# Editing a minibinder against an Alkalicoccus LuxR-type protein

The target was an HTH luxR-type domain-containing protein from Alkalicoccus.

Target sequence: MRVLIGVNHALMRYGLIQLIKDVHEVEYIVTAESKEEVLKALRKYPFDYLFIHEAIPGALNFSSIVQEGEPELHIVFIAESSVNEMKQRVSVVQESMDIDSWMRALTRIMKGERIRRSAVQEELEMAGGLSSRETEVFQLKLEGYSVRDSARFLGIKSKTVENHRRNISKKLHLKSNKDWIKKGRELGYL

Starting binder: SSEAERRALRFLERYARILQFEGPSREEIERLVRRMLDLFARKHRFSESVVERIFQEVLEYIQ

The predicted pose of the binder on its target:
Amino acid sequence: MRVLIGVNHALMRYGLIQLIKDVHEVEYIVTAESKEEVLKALRKYPFDYLFIHEAIPGALNFSSIVQEGEPELHIVFIAESSVNEMKQRVSVVQESMDIDSWMRALTRIMKGERIRRSAVQEELEMAGGLSSRETEVFQLKLEGYSVRDSARFLGIKSKTVENHRRNISKKLHLKSNKDWIKKGRELGYL
Amino acid sequence: SSEAERRALRFLERYARILQFEGPSREEIERLVRRMLDLFARKHRFSESVVERIFQEVLEYIQ
Repeated sequence: MRVLIGVNHALMRYGLIQLIKDVHEVEYIVTAESKEEVLKALRKYPFDYLFIHEAIPGALNFSSIVQEGEPELHIVFIAESSVNEMKQRVSVVQESMDIDSWMRALTRIMKGERIRRSAVQEELEMAGGLSSRETEVFQLKLEGYSVRDSARFLGIKSKTVENHRRNISKKLHLKSNKDWIKKGRELGYL
Repeated sequence: SSEAERRALRFLERYARILQFEGPSREEIERLVRRMLDLFARKHRFSESVVERIFQEVLEYIQ
């Protein structure tokens, strides 16, 4: 297994190398501390995996790196926060995962599984706390739908919409219409 | 605009993932995603081609 590691933080890079070696036999590991170094390495050596941290320095954008890699290259994106606009050939892992979670994620990745969103990242998004129904009701309210019109759109009772709005307010700590709009922007509903 | 398209895609991907955890069939998820996508299309006046592109991207995301 041939691995490229685009991680600037020395301790994280060292720890990642040790975990990878614990999961699988490694033919070689190349390290890079910038996006430009990652690109140079991709042009110089063949790789099976690229681990790249979202905070890696450099002027290049990540799409340039993704386009340069061979179609068989498995790119693992290490995120500190929510990740947007990821393409199909990219796995996503959360930097803050504990060691057991790192070992499980690496095991799945090296068996060929694509991890589009980490379990932690999914929980953080769902820990805005909303069910699918609450998510629908939230979006409709931000669009200016009344309780009655939201109920009609969803094919449910108006009282059920009222209960969802109450639960949303509690989960997201919304006290005013201003709070609803602000949260809607933070979550990307607006 | 492309900003509105990215927001819609981000919302619908999250919404579809929540639905997968909740147990609806793939067919049911597709129907529910399309209904919410039509809401965005009305608000932002997405063309039919934009709607179809976003829909396919969401479906690929949750495969």

All structures and binding effects described here were predicted by computation, and none was measured.

## R6E, R7A and R10M

In the binder's first helix, Arg6 had no steady contact, Arg7 lay against the target's Leu190, and Arg10 grazed its Gly188. Replacing all three made binding far less likely, by the model, so the starting design remained the baseline. No reliable pose emerged, and no single edit could be blamed.

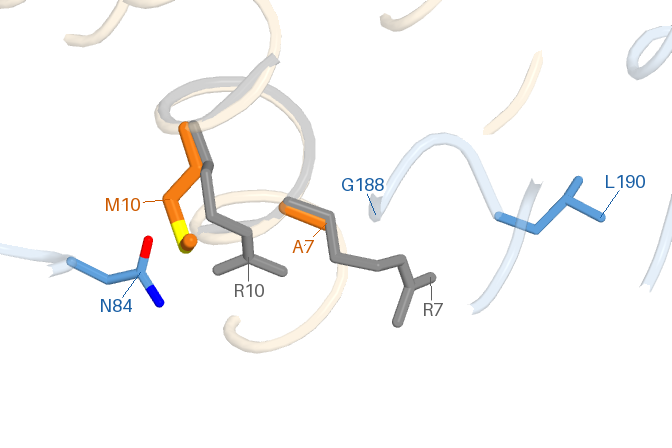
R10M and R7A overlaid on the baseline pose near Asn84, Gly188 and Leu190, with old side chains gray, new ones orange and target residues blue. Dashes in these pictures mark polar contacts in a single prediction; some don't hold up in repeat predictions, and the text doesn't count them.

## R14H and M36W

Binder Arg14, in helix 1, touched target Tyr189 and hydrogen-bonded to the Leu187 backbone. Met36, in helix 2, rested on target Glu136 and Gln139. The variant scored above the baseline and replaced it.

In a shifted pose, His14 hydrogen-bonded to Tyr189 and touched target Leu124. Trp36 kept methionine's partners, reached target Leu140 and Phe153, and hydrogen-bonded to Glu136. Its broad ring and polar NH plausibly suited this partly greasy, partly charged patch, though either edit could have driven the gain.

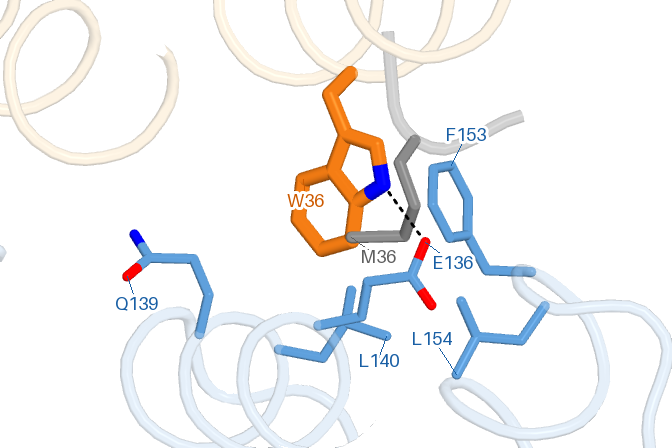
M36W among target Glu136, Gln139, Leu140 and Phe153.

## R7A

Binder Arg7 now lay against target Tyr189 and Leu190. With alanine there, the design was more likely to bind, by the model, and became the baseline.

Ala7 kept both contacts, suggesting that a methyl group was enough. The pose shifted, and binder Phe40 and His44 gained contacts with target Glu143. In hindsight, R6E or R10M looked likelier to have hurt the first variant, although its baseline differed.

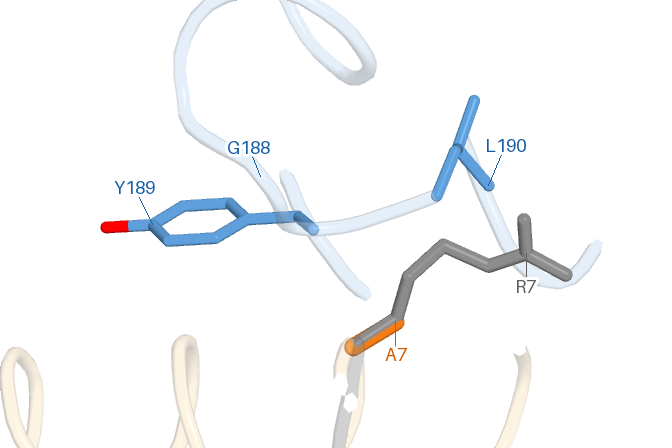
R7A beside target Gly188, Tyr189 and Leu190, with the old binder laid onto the new pose.

## H44Y

His44, in the binder's second helix, hydrogen-bonded to target Glu143. The tyrosine variant scored far below the baseline and was dropped. The model could not place it confidently, perhaps because the longer side chain could not reproduce histidine's bond.

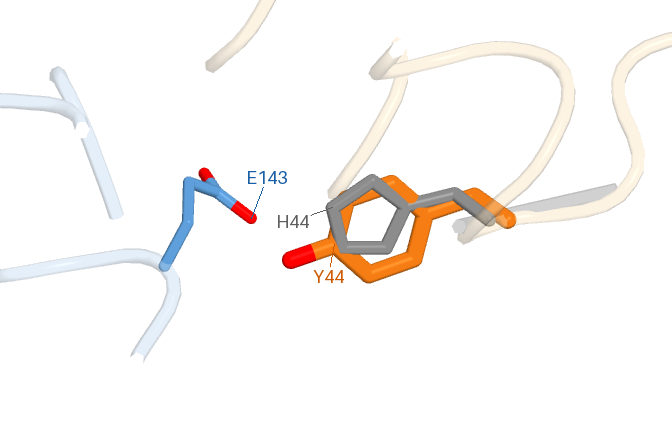
H44Y near target Glu143, overlaid on the baseline pose.

## Q20K and F21N

In helix 1, binder Gln20 had no lasting contact, while Phe21 leaned on target Arg117. Together the edits lowered the predicted likelihood of binding and were set aside. Neither new residue held the target steadily, and binder Arg10 lost touch with target Tyr189. The pairing left the cause unresolved.

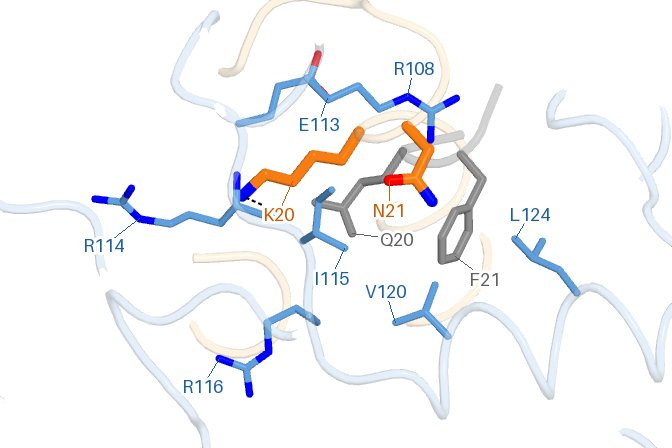
F21N and Q20K near target Arg116, Val120 and Leu124.

## E3R, R17L and F21N

Binder Glu3 and Arg17, both in helix 1, had no steady partners, and Phe21 still touched target Arg117. This variant scored above the baseline, and all three edits were carried forward.

The pose moved, with Leu17 settling against target Leu124 and Asn21 just brushing target Gln121. Arg3 sat near the target's Arg185, a pairing of like charges that hardly explained a gain. The new hydrophobic contact between leucines was a plausible contributor, but it was never isolated.

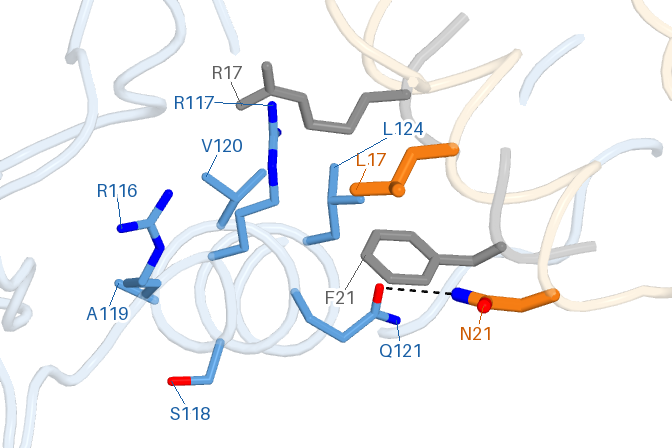
R17L and F21N near target Val120, Gln121 and Leu124.

## L39F and V58A

Binder Leu39, in helix 2, nestled against target Tyr145 and Phe153, while Val58, in helix 3, had no steady target contact. The model rated the variant far less likely to bind, and the baseline stayed.

Phe39 kept both partners, but the pose shifted and binder Ala7 lost target Tyr189 and Leu190. The larger ring may have displaced the binder, or the smaller Ala58 may have loosened its fold.

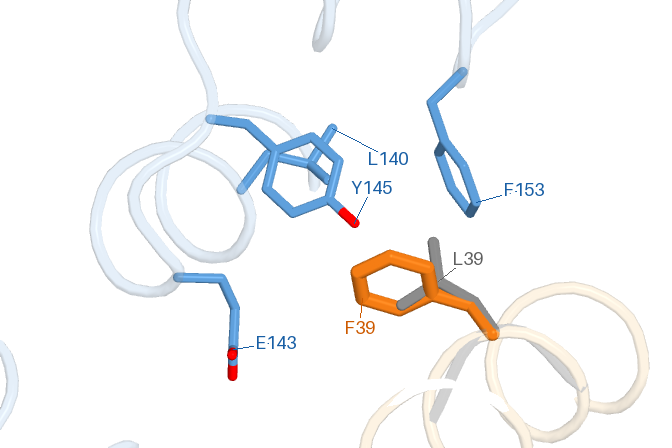
L39F near target Leu140, Tyr145 and Phe153, with the old binder laid onto the new pose.

## A7E, K43L and Q63E

Binder Ala7 touched target Tyr189 and Leu190. Lys43, in helix 2, made a salt bridge and a backbone hydrogen bond with target Glu143, while the terminal Gln63 had no steady partner.

The combination scored far below the baseline and was discarded. It had no dependable pose. Leucine could form neither of lysine's bonds, and glutamate put a negative charge beside hydrophobic groups, so either might have been costly.

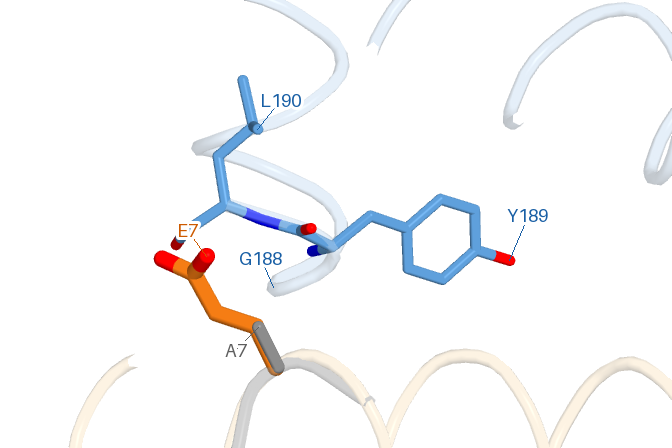
A7E near target Tyr189 and Leu190, overlaid on the baseline pose.

## L39K

Binder Leu39, seated against target Tyr145 and Phe153, was next changed alone. Lysine made binding much less likely, by the model, and was not kept. No convincing complex was predicted, probably because a charged, flexible chain fitted this aromatic patch less well than compact leucine.

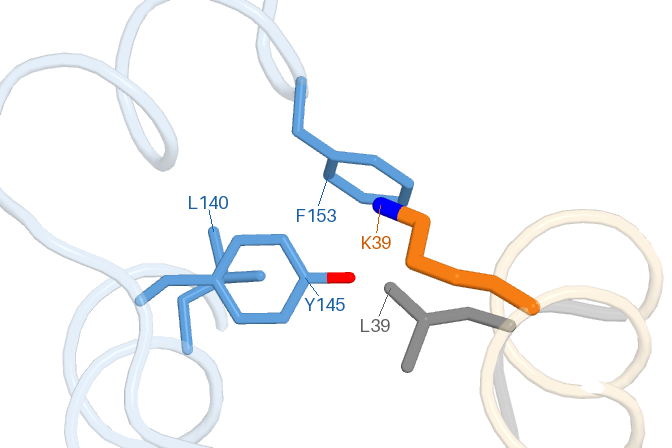
L39K near target Leu140, Tyr145 and Phe153, overlaid on the baseline pose.

## S2T

Ser2, in the binder's opening loop, made no steady target contact. The threonine variant scored about level with the baseline, which was retained. Thr2 found no partner either, consistent with a position outside the interface.

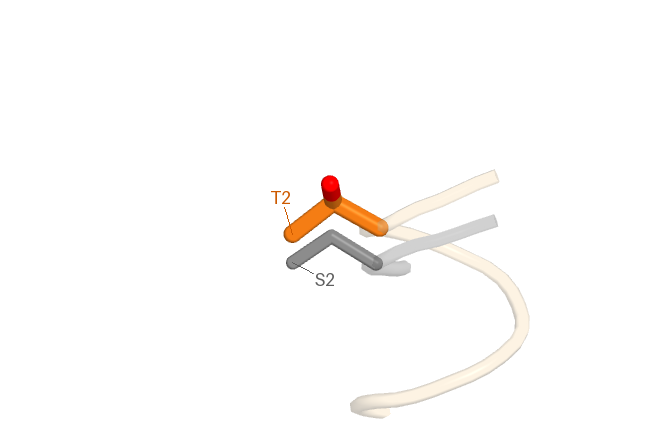
S2T, with no target residue close enough to draw.

## R10W, F11L and L17V

Along binder helix 1, Arg10 touched target Gly188 and Tyr189, Phe11 covered Thr135, Gln139 and Tyr189, and Leu17 met Leu124. The predicted chance of binding fell sharply, and the edits were dropped.

The pose became uncertain. Smaller side chains at 11 and 17 may have left gaps, or tryptophan may have crowded position 10.

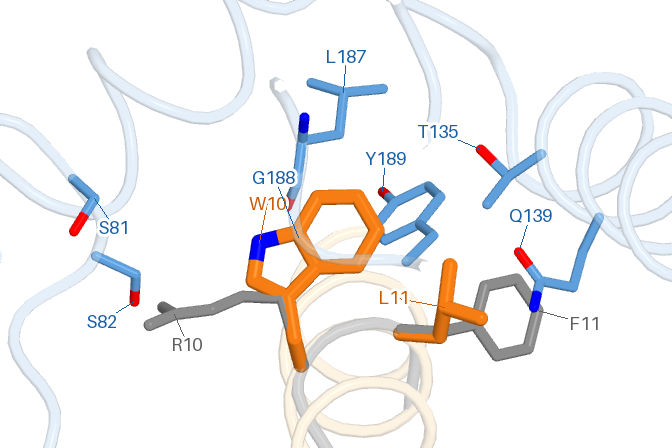
R10W and F11L near target Thr135, Gln139, Gly188 and Tyr189, overlaid on the baseline pose.

## F11Y, E22S and H44L

Binder Phe11 lay on target Thr135, Gln139 and Tyr189. Glu22, also in helix 1, hydrogen-bonded to the side chain and backbone of target Ser132, and His44 bonded to target Glu143.

This variant landed far below the baseline and went no further. No trustworthy pose was found. Serine may have been too short, leucine's side chain could not hydrogen-bond, and tyrosine's hydroxyl needed room, but these effects could not be separated.

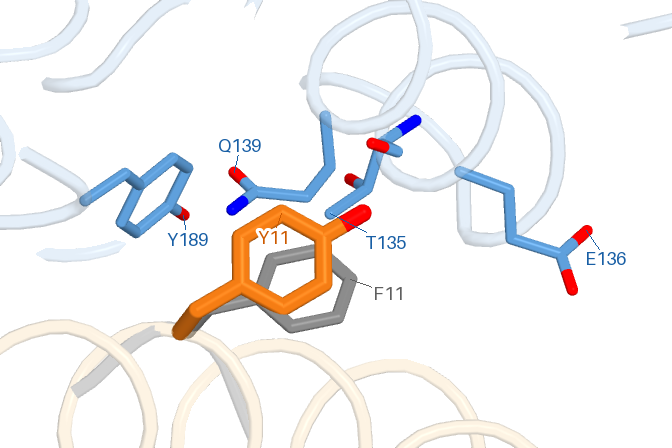
F11Y near target Thr135, Gln139 and Tyr189, overlaid on the baseline pose.

## R35Y

Arg35, in binder helix 2, rested on target Phe153 and hydrogen-bonded to its backbone. With tyrosine, the design was far less likely to bind, by the model, so arginine stayed. The binder had no clear placement, suggesting that a rigid ring could not match arginine's flexible reach to the backbone.

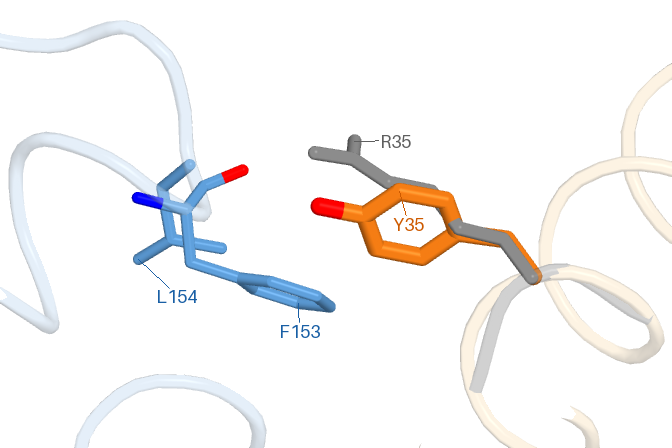
R35Y near target Phe153 and Leu154, overlaid on the baseline pose.

## E13Q, H14N and I18T

In binder helix 1, Glu13 had no steady contact, His14 hydrogen-bonded to target Tyr189, and Ile18 lay across target Ser131, Ser132 and Thr135. The variant scored below the baseline and was not adopted.

Gln13 skimmed target Val120. Asn14 preserved the Tyr189 bond and added contacts with target Val120 and Leu124, while Thr18 lost Thr135. Reduced packing at 18 may have outweighed the additions.

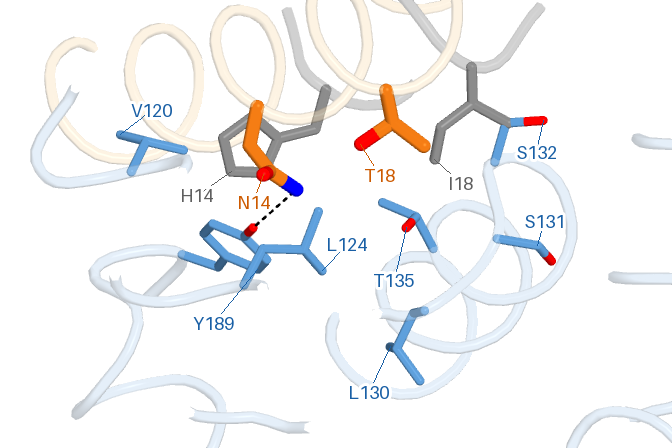
H14N and I18T near target Leu124, Ser132, Thr135 and Tyr189.

## H14L and L39M

Binder His14 hydrogen-bonded to target Tyr189, and Leu39 sat against target Tyr145 and Phe153. Changing both left the design far less likely to bind, by the model, and the baseline stood.

No firm pose resulted. Leu14 could not supply the hydrogen bond, and methionine may have fitted position 39 less snugly.

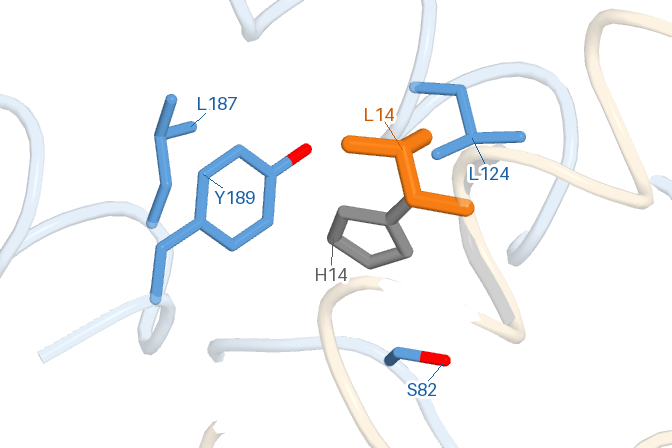
H14L near target Leu124, Leu187 and Tyr189, overlaid on the baseline pose.

## The final design

The best design carried E3R, R7A, R14H, R17L, F21N and M36W. It scored far above the start, with a confidently predicted interface.

Final binder: SSRAERAALRFLEHYALILQNEGPSREEIERLVRRWLDLFARKHRFSESVVERIFQEVLEYIQ

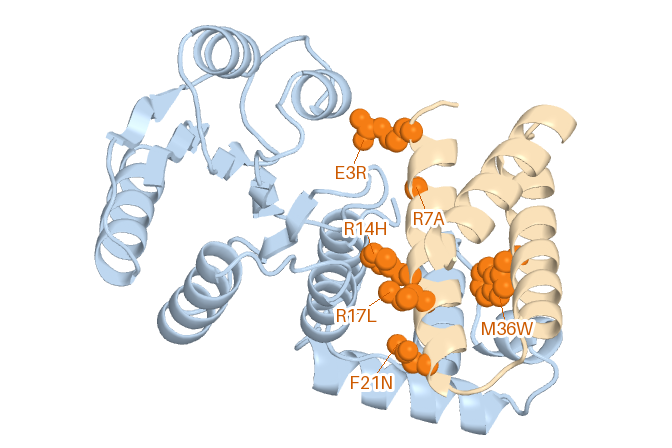
The final complex, with the target pale blue, the binder pale orange and side chains that differ from the start as orange spheres.

## What this target wants

On binder helix 1, the predictions favored a small Ala7 against target Tyr189 and Leu190, and a hydrogen-bonding side chain at 14, such as histidine, facing Tyr189. Phe11, Leu17 and Ile18 provided hydrophobic packing, while Tyr15 and Glu22 hydrogen-bonded to target Glu136 and Ser132, respectively.

On helix 2, they favored a broad Trp36 spanning target Glu136, Gln139, Leu140 and Phe153, with Leu39 against Tyr145 and Phe153. Binder Arg35 reached the Phe153 backbone, and Phe40, Lys43 and His44 gathered around target Glu143.

The clearest things to avoid, each predicted from a single edit, were tyrosine at binder position 35 or 44 and lysine at 39. Grouped edits more tentatively argued against other replacements for Leu39, changes to Arg10 or Phe11, and giving up the polar bonds at 14, 22 and 43.